User: The target is a GGDEF domain-containing protein from Pectobacterium aroidearum, and this may be just one domain of it.
Target sequence: MAIIDIDLFKNINDQYGHLAGDAVLKELAVLMRMSLRQEDLVARLGGEEFIILLKDISYQTAMMTIERIRKAIEQHTLEYDRQTLHFTISAGIAAYRSDLASVEDWIQLADANLYAAKRQGRNCVK
Starting antibody, heavy and light variable domains, each numbered straight through from its first residue: VH: EVQLVQSGAEVKKPGSSVKVSCKASGYIIAEYALHWVRQAPGQSLEWIGYIDAVKDKIDYNQKFKNRATLTVDNPTNTAYMELSSLRSEDTAFYYCVNYVNQLDYWGQGTLVTVSS VL: DIQLTQSPSTLSASVGDRVTITCRASESVTDGRLNFLTWFQQKPGKAPKLLMYAASYLASGVPSRFSGSGSGTEFTLTISSLQPDDFATYYCQQDIDLRLSFGQGTKVEVK

Predicted complex (target, then binder):
């Protein structure tokens, strides 16, 4: 699984308003869907957070896939209200392990890596 | 084993400069953001700045921006903090700190004493 | 920059006591669901030692009598039953944007 979070999303809302934030969320969802297989699951976990479940692939392939998404977003320009918006994402990845007691424990592993990504300066995958 | 080893204690006169080294073993120092922090005797910790060699970013506490210089030497796996125009108030333990994932690795500290 | 204020500055306690230390931030140190607040222990002549990261996660090798809670601007470190090894100074730190700040410290000393 991967947990993806929009970097500095509060600043986007504060500077451009909540409708601009909504436009960013919609554009992110489109970009992620374009980079994933039909069998891969994408869901909104929270306000600016998304979860991706990548089925039947290695950890290394999952890292490459999420890194491809991160790069596509980094290079993307969103037009909103006659302005151009740029944004980035941070992501934490955790492979499924049979010794995990719950889905919540699996999420916590991904969260620990998301925390590491953000404390390294954001705009990276861990 | 991950380890940060700093250079030894120094005694300096006001107006001079000091350069403290921080050598990493067990990992590549440039791959993670490296912070420098100081602690005057009996005082709290104070952030000096950070360097991220991969992202080519350096940022300083405004208090030190014109006096502190942070560098990394990749071949020797060593980071440096140079502080110029020293004053008696700069007497402190100086620490390098690497954030490696969720963990913080601290150097042993370097005492810099500034006295006339 | 974000200022951190700890309470109390000094605390006298006995072995077995429940100890609570508070850290208040001048701005939120929460980003999404994650709290960018760290707790350290420091003994005289030693570098700080990591206790808690992300406000509530116990660092490896740290006894379970330590716990952390809070979000936004207010955070708490609790020692459920103080042990002789726990007499030290405790610091909170934030790193939400790579610009670190530290609380002024709380010295836990023998009553």
């Amino acid at each position: 699984m991967a947990i993806i979070d929009i970097d500095l999303f509060k600043n986007i809302n504060d500077q451009y308003g909540h409708l601009a934030g909504d436009a960013v969320l919609k554009e992110l969802a489109v970009l992620m869907r374009m980079s994933l297989r039909q069998e891969d699951l994408v869901a909104r976990l929270g306000g600016e957070e998304f979860i991706i479940l990548l089925k039947d692939i290695s950890y290394q392939t999952a890292m490459m896939t999420i890194e491809r998404i991160r790069k596509a977003i980094e290079q993307h320009t969103l037009e909103y209200d006659r302005q151009t918006l740029h944004f980035t994402i941070s992501a934490g990845i955790a492979a499924y392990r049979s010794d995990l007691a719950s889905v919540e424990d699996w999420i916590q592993l991904a969260d620990a890596n998301l925390y590491a990504a953000k404390r390294q300066g954001r705009n990276c995958v861990k | 084993e991950v380890q940060l080893v700093q250079s030894g204690a120094e005694v300096k006169k006001p107006g001079s400069s000091v350069k403290v080294s921080c050598k990493a073993s067990g990992y590549i120092i440039a791959e993670y953001a490296l912070h420098w922090v100081r602690q005057a005797p009996g005082q709290s910790l104070e952030w000096i700045g950070y360097i991220d060699a991969v992202k080519d970013k350096i940022d300083y506490n405004q208090k030190f921006k014109n006096r502190a210089t942070l560098t990394v030497d990749n071949p020797t796996n060593t980071a440096y903090m140079e502080l110029s125009s020293l004053r008696s108030e700069d007497t402190a333990f100086y620490y390098c700190v690497n954030y490696v994932n969720q963990l913080d690795y601290w150097g042993q500290g370097t005492l810099v004493t500034v006295s006339s | 920059d974000i200022q951190l204020t700890q309470s109390p500055s000094t605390l006298s306690a006995s072995v077995g006591d429940r100890v609570t230390i508070t850290c208040r931030a001048s701005e939120s140190v929460t980003d999404g669901r994650l709290n960018f607040l760290t707790w350290f222990q420091q003994k005289p002549g030693k570098a700080p030692k990591l206790l808690m990261y992300a406000a509530s996660y116990l660092a490896s090798g740290v006894p379970s009598r330590f716990s952390g809670s809070g979000s936004g601007t207010e955070f708490t470190l609790t020692i459920s039953s103080l042990q002789p090894d726990d007499f030290a100074t405790y610091y909170c730190q934030q790193d939400i944007d790579l610009r670190l700040s530290f609380g002024q410290g709380t010295k836990v000393e023998v009553k």
Everything said here about structure or binding comes from computer models, and no experiment has checked any of it.

The first step pairs heavy Y99→W with light R33→E. Heavy Y99, in CDR-H3, packs against the target's R119 and makes a backbone hydrogen bond to its Q120. Light R33, in CDR-L1, packs on the target's L45 and E49 and forms salt bridges with E49 and D111. Does this variant gain or lose affinity for the target?

Expert: It loses affinity, and the predicted drop is large. The starting design remains the best design so far. The model can't place either new side chain with confidence, so there are no new contacts to read. A likely reason is charge: light E33 would put a negative group where the target already has two, E49 and D111. The heavy-chain mutation came along with it, so its share is unknown.

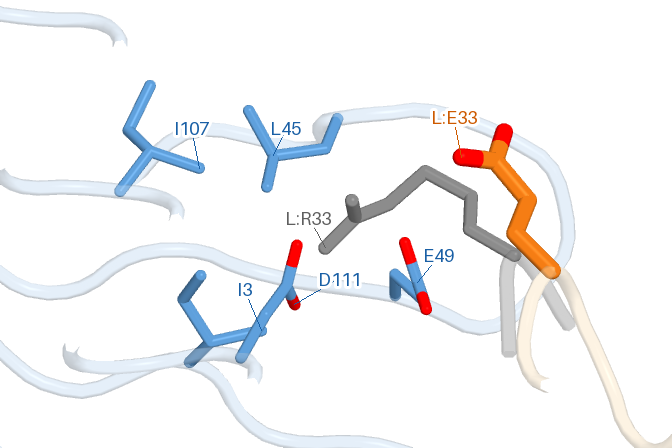
Close-up of light R33→E near the target's L45, E49 and D111, with the old side chain in gray, the new one in orange and the target's residues in blue. Each close-up shows one of several predicted models, with close polar atoms joined by dashes; the discussion ignores those that don't recur across predictions.

User: Next, two neighbors in CDR-H3 change together: heavy N101→V and heavy Q102→H. N101 only grazes the target's A116 and R119. Q102 does more: its side chain hydrogen-bonds to the backbone of A112, it packs on A112, and its own backbone hydrogen-bonds to R119. Would you call this a gain or a loss for binding?

Expert: Seemingly a loss, by prediction, so the best design so far is unchanged. H102 still packs on the target's A112 but keeps neither hydrogen bond, and V101 has no lasting contact. The missing hydrogen bonds probably account for much of the drop, though the two mutations weren't separated.

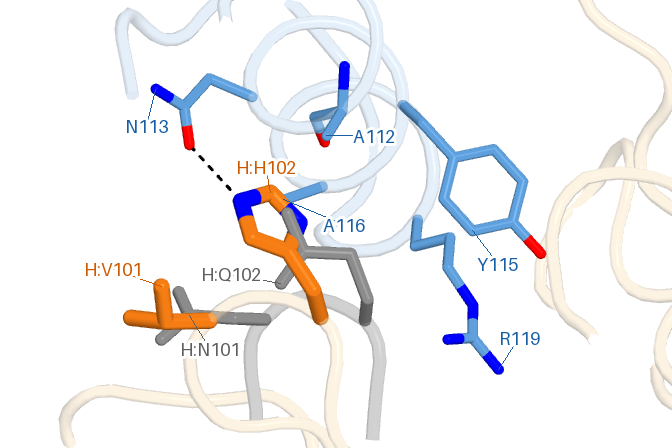
Close-up of heavy N101→V and heavy Q102→H beside the target's A112, A116 and R119.

User: The third step tries heavy Y99→N with light Y57→K. Y99 has the R119 packing and Q120 backbone hydrogen bond already described. Light Y57, in CDR-L2, just brushes the target's Q108. Is binding gained or reduced?

Expert: Neither; predicted binding is about unchanged, and the mutations aren't carried forward. N99 still packs on the target's R119, keeps the backbone hydrogen bond to Q120 and adds another hydrogen bond to Q120. K57 brushes Q108 much as the tyrosine did. It seems that position 99 doesn't need an aromatic ring, perhaps because the backbone bond survives without one.

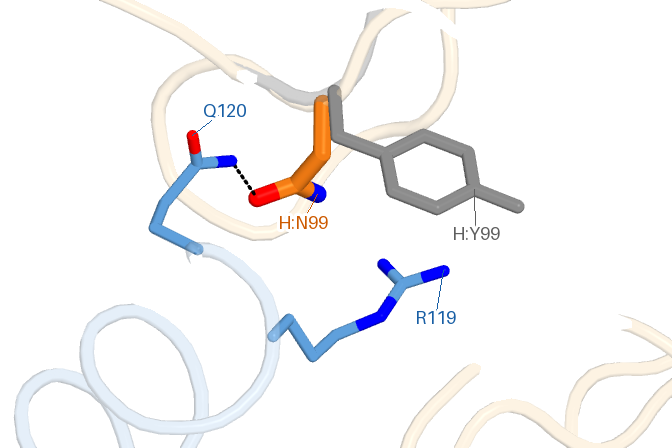
Close-up of heavy Y99→N beside the target's R119 and Q120.

User: Now CDR-L1, with light G32→H and light R33→L. G32 sits close to the target's D5 and E48 with little real contact, while R33 holds the salt bridges to E49 and D111. How would you describe the impact on binding?

Expert: Negative, most likely, and strongly so in the predictions. The best design so far stays put. Neither new residue gets a trustworthy position in the model. Leucine has no charge to offer the target's E49 and D111, which plausibly hurts, but histidine in place of the small glycine may contribute too.

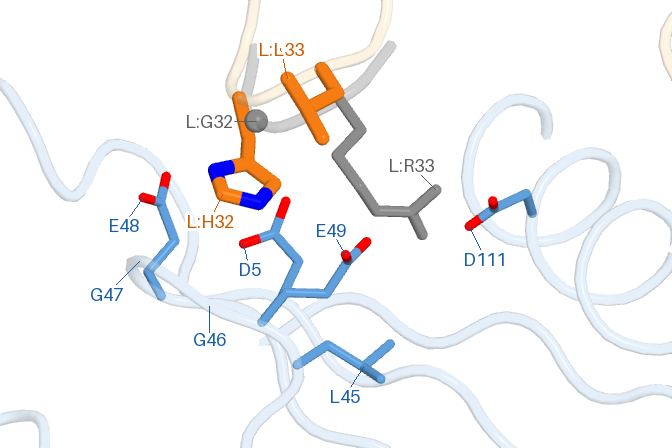
Close-up of light G32→H and light R33→L near the target's D5, E48, E49 and D111.

User: This step joins heavy Y99→Q to light D95→Y. Y99's contacts are the same as before. Light D95, in CDR-L3, packs on the target's R119 and forms a salt bridge with it. How does the variant compare with the best design so far?

Expert: It falls far short of it in predicted affinity, and the reference is kept. The modeled placement is too uncertain to give new contacts. Tyrosine can't replace the negative charge that D95 offers the target's R119, so that loss is a reasonable suspect. Whether glutamine at heavy 99 also does harm can't be told from this pair.

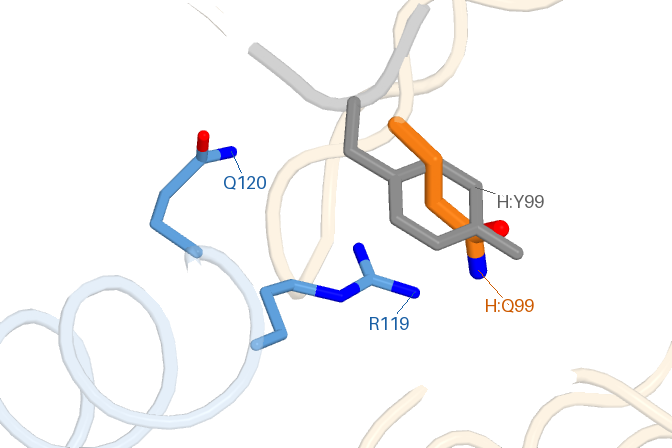
Close-up of heavy Y99→Q, laid onto the earlier design's pose, with the target's R119 and Q120.

User: Heavy Y99→W comes back, this time with light R33→N. The starting residues touch R119 and Q120 on one side, E49, L45 and D111 on the other. Is this the better binder?

Expert: No, it's predicted worse, and the best design so far holds. Here the model does place both residues. W99 keeps the packing on the target's R119 and the backbone hydrogen bond to Q120, while N33 only skims E49 and D111. Since the contacts at heavy 99 survive, the lost salt bridges of light R33 look like the likelier cause.

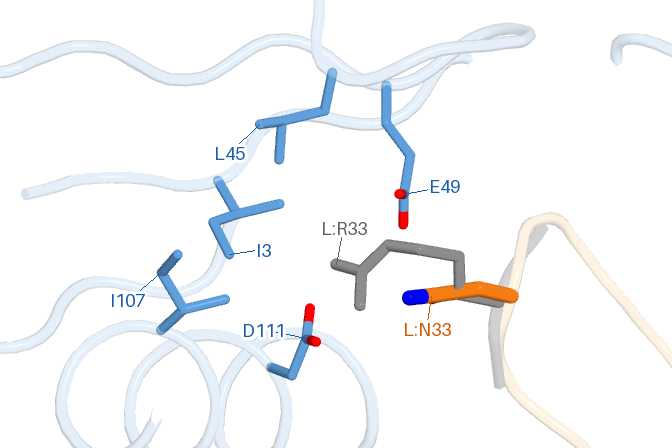
Close-up of light R33→N near the target's L45, E49 and D111.

User: Two light-chain aromatics change next: F36→Y in CDR-L1 and Y53→S in the framework. F36 packs on the target's Y115, K118 and R119, and Y53 packs on Y115. Does the variant gain or lose affinity?

Expert: It loses affinity, with a large predicted drop, and isn't adopted. The model gives no dependable placement for either residue. Serine is much smaller than tyrosine and has no ring to set against the target's Y115, which may explain part of it. The effect of the hydroxyl added at position 36 can't be separated out.

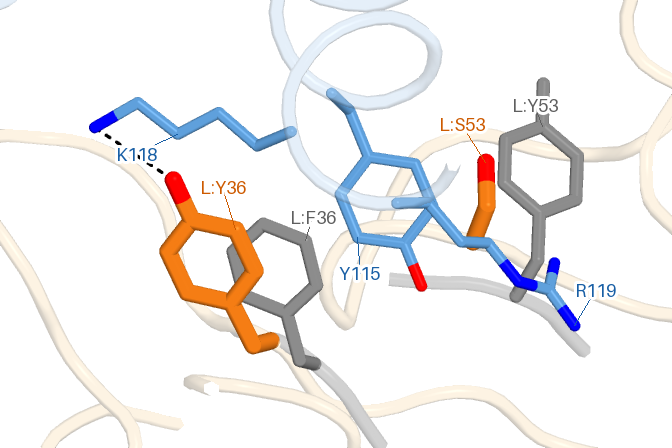
Close-up of light F36→Y and light Y53→S by the target's Y115, K118 and R119.

User: Then heavy Y99→V with light L100→R. Y99 has its usual contacts with R119 and Q120. Light L100, in CDR-L3, has no steady contact with the target. A gain or a loss, in your view?

Expert: Seemingly a gain, according to the predictions. This becomes the best design so far, carrying heavy V99 and light R100. V99 keeps both the packing on the target's R119 and the backbone hydrogen bond to Q120. R100 lies near R119, which has the same charge, and light L98 no longer packs on Q120. None of that explains an improvement, and this step can't say which mutation brings it.

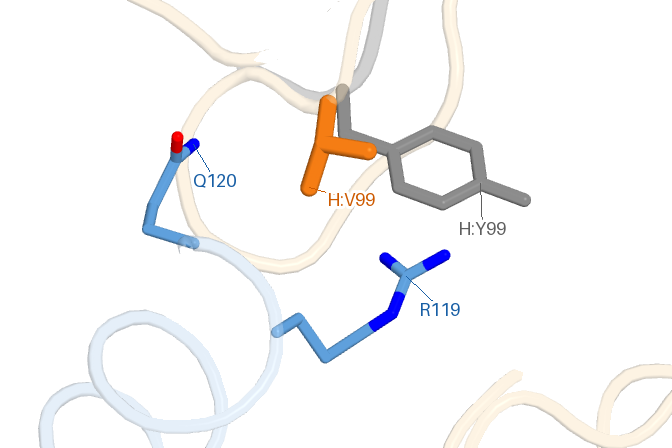
Close-up of heavy Y99→V beside the target's R119 and Q120.

User: Starting from that design, heavy V99→I is combined with light R100→L, which restores the original leucine. V99 packs on the target's R119 and bonds through its backbone to Q120; R100 sits near the like-charged R119. Is binding gained or reduced?

Expert: Reduced, by prediction, so V99 and R100 both stay. I99 makes the same contacts as V99. Heavy Y32 and light L98 now pack on the target's Q120, but heavy Q102 loses its side-chain hydrogen bond to the backbone of A112. That lost bond may matter, though the contacts don't settle which mutation is to blame.

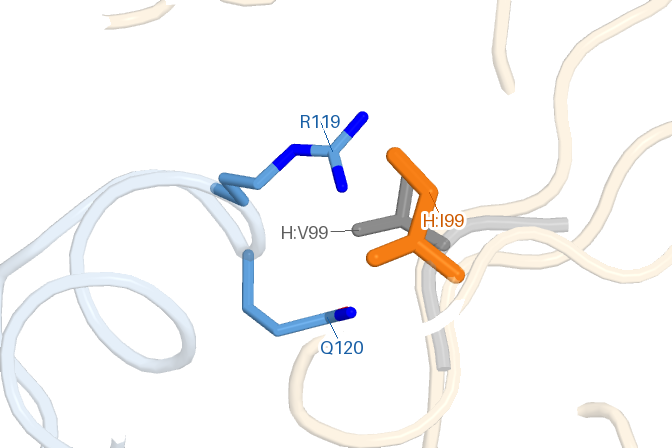
Close-up of heavy V99→I beside the target's R119 and Q120, from the step that also changes light R100→L.

User: The same heavy V99→I now comes with light Y57→F, leaving R100 in place. In the current design Y57 packs on the target's Q108. What is the impact on binding?

Expert: Negligible, most likely; the predictions rank the two about equal, and the best design so far is retained. I99 repeats V99's contacts, and F57 only grazes Q108. Heavy Y32 picks up packing on the target's Q120, while heavy Q102 loses its backbone hydrogen bond to R119. Valine and isoleucine are both greasy and close in size, which fits a near tie. Set beside the previous step, this hints that arginine at light 100 was worth keeping.

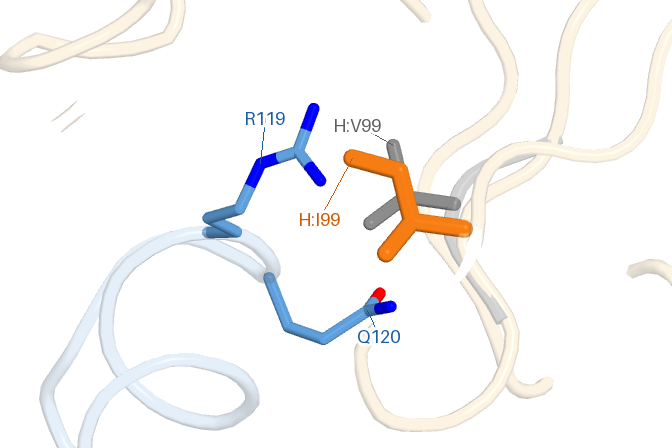
Close-up of heavy V99→I beside the target's R119 and Q120, from the step that also changes light Y57→F.

User: Light Y57→H and light I96→L come together now. Y57 packs on the target's Q108, and I96, in CDR-L3, makes a backbone hydrogen bond to R122. How does this variant compare with the best design so far?

Expert: It matches the reference closely in predicted affinity, and nothing is carried forward. H57 loses steady contact with the target, while L96 keeps the backbone hydrogen bond to R122. Leucine and isoleucine are alike in size and greasiness, so a small effect there is unsurprising, and the contact at position 57 seems dispensable.

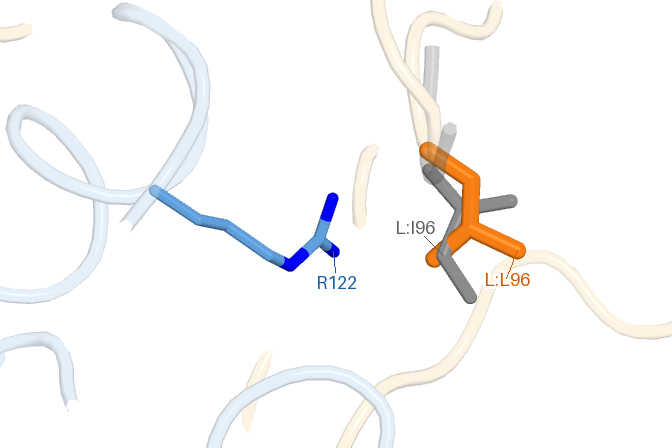
Close-up of light I96→L beside the target's R122.

User: Next are light L34→Y in CDR-L1 and light L98→A in CDR-L3. L34 packs on the target's D111, L114 and Y115; L98 packs on R119 and G121. Is this the better binder?

Expert: No, it's predicted much worse, and both leucines stay. Y34 gains hydrogen bonds to the target's D111 and packing on K118, but gives up L114. A98 hardly reaches R119, Q120 or G121, as expected of a smaller side chain. Heavy Q102 also loses its hydrogen bonds to A112, N113 and R119. The extra bonds from Y34 evidently don't make up for the rest, whichever mutation costs more.

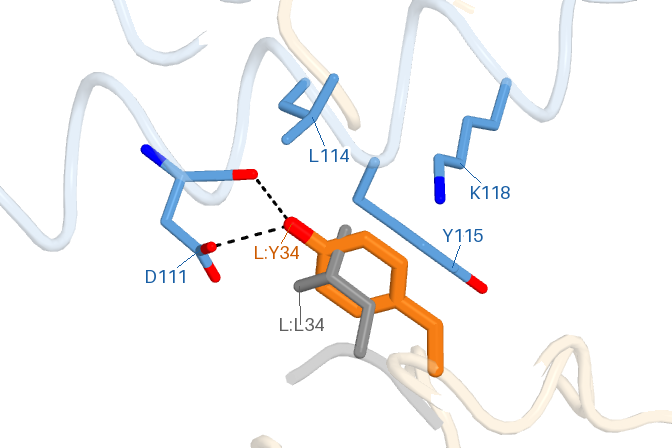
Close-up of light L34→Y near the target's D111, L114, Y115 and K118.

User: Light G32→W is tried with light D95→R. G32 lies lightly against the target's D5, E48 and E49, and D95 has its salt bridge with R119. Does the variant gain or lose affinity?

Expert: It loses affinity, heavily by prediction, and the reference stands. The model finds no reliable position for either residue. Arginine at 95 would set positive charge against the target's positive R119, a probable problem. Tryptophan is also far bulkier than glycine, so either mutation could be at fault.

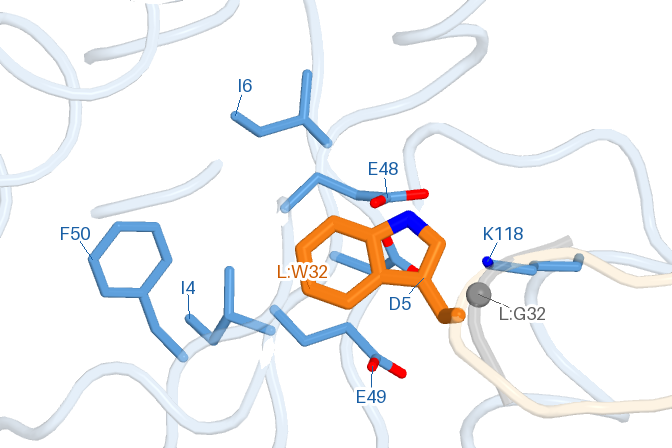
Close-up of light G32→W, laid onto the earlier design's pose, near the target's D5, E48 and E49.

User: Back to the heavy chain, with A33→M in CDR-H1 and D52→N in CDR-H2. A33 makes a backbone hydrogen bond to the target's Q120, and D52 barely meets that same residue. Would you say a gain or a loss?

Expert: Seemingly a gain; the variant is predicted better and becomes the best design so far, with M33 and N52 joining V99 and R100. M33 keeps the backbone hydrogen bond and its longer side chain packs on the target's Q120. N52's side chain hydrogen-bonds to the backbone of Q120, and heavy K55 adds a hydrogen bond to the backbone of N123. These added contacts fit the improvement, but the two mutations aren't tested apart.

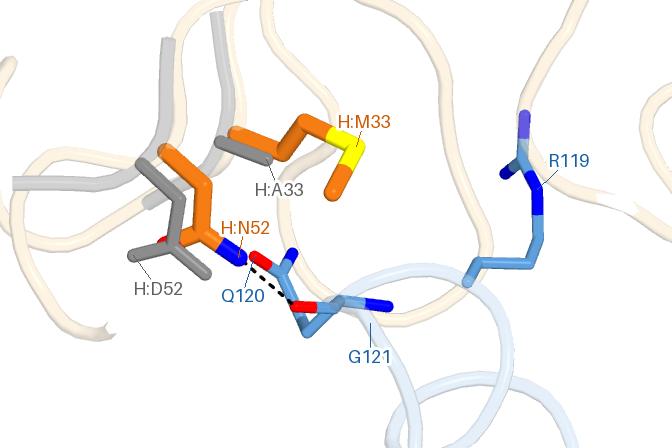
Close-up of heavy A33→M and heavy D52→N around the target's Q120.

User: In that design, light R33→Y is paired with light F36→H. R33 packs on the target's E49 and forms salt bridges with E49 and D111; F36 packs on Y115, K118 and R119. Is binding gained or reduced?

Expert: Reduced, the predictions say, so R33 and F36 remain. Y33 still packs on the target's E49 and adds a backbone hydrogen bond to it, but the salt bridges are gone. H36 keeps Y115 and K118 and loses R119. New contacts from light D31 and light L34 to K118 don't offset this. Losing the positive charge at 33 is a likely factor, alongside the change at 36.

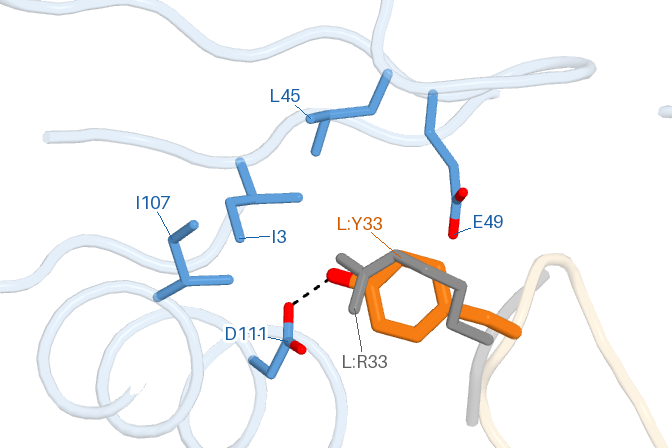
Close-up of light R33→Y near the target's L45, E49 and D111.

User: One more pair: heavy N52→G with light D31→N. N52's side chain hydrogen-bonds to the backbone of the target's Q120. Light D31, in CDR-L1, packs on K118 and forms salt bridges with K118 and R122, though it also sits near the like-charged D5 and E48. How would you describe the impact?

Expert: Negative, most likely, on the model's evidence, and the best design so far keeps N52 and D31. G52 has no side chain to hydrogen-bond with and loses steady contact. Heavy K55 also loses its contacts with the target's G121, R122 and N123. N31 hydrogen-bonds to E48 and K118, but without a charge it can't form the salt bridges. Both losses point the same way, so the blame can't be divided.

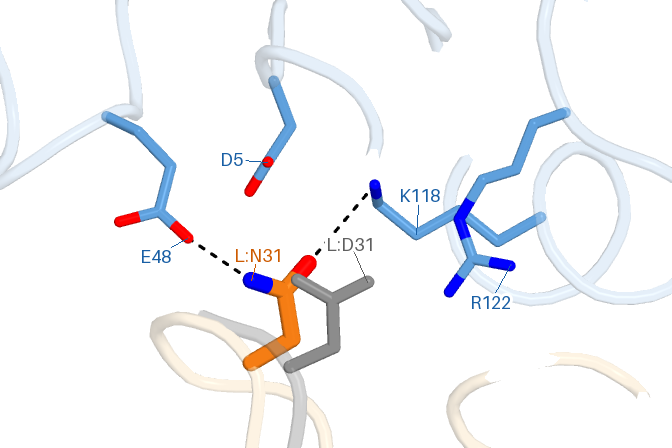
Close-up of light D31→N near the target's D5, E48, K118 and R122.

User: Where does that leave the design overall?

Expert: The overall best has heavy M33, N52 and V99 and light R100, and it's predicted to bind far better than the starting antibody.
Final design: VH: EVQLVQSGAEVKKPGSSVKVSCKASGYIIAEYMLHWVRQAPGQSLEWIGYINAVKDKIDYNQKFKNRATLTVDNPTNTAYMELSSLRSEDTAFYYCVNVVNQLDYWGQGTLVTVSS VL: DIQLTQSPSTLSASVGDRVTITCRASESVTDGRLNFLTWFQQKPGKAPKLLMYAASYLASGVPSRFSGSGSGTEFTLTISSLQPDDFATYYCQQDIDLRRSFGQGTKVEVK

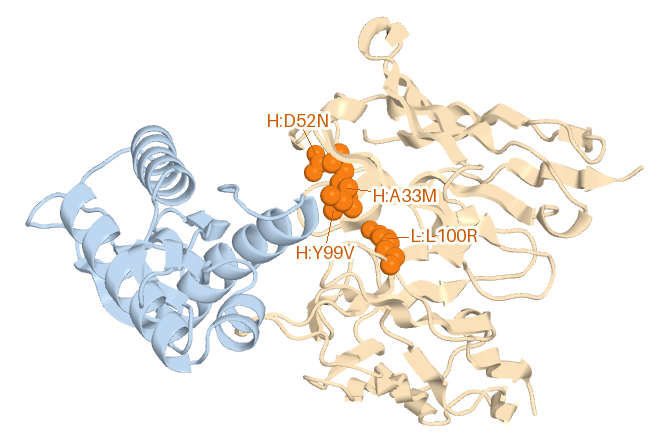
The whole final complex, target in pale blue and binder in pale orange, with the side chains that differ from the start shown as orange spheres.

User: So what does this target want from a binder?

Expert: The predictions favor matching its charges first. Light R33 faces the target's E49 and D111, and every replacement tried there (E, L, N and Y) came in a losing pair, so a positive side chain looks best. Light D95 faces R119, and light D31 faces K118 and R122. Both seem to want a negative charge, and swapping D95 for arginine looks especially unwise.

The light chain also needs greasy and aromatic surface: L34, F36 and Y53 against the target's Y115 and its neighbors, and L98 against R119 and G121. Changes there always lost, though always in pairs. Light G32 is best left small, since both larger residues came with heavy losses.

On the heavy chain, Q102 should keep its hydrogen bonds around A112 and R119. M33 and N52 suit Q120, with a longer side chain at 33 and a hydrogen-bonding one at 52. Heavy 99 is more forgiving: valine is in the best design, and isoleucine and asparagine each appeared in a near tie. Light 57 is tolerant too, and light 96 accepts leucine. Arginine at light 100 seems helpful, but its contacts don't show why, so that lesson is the least certain.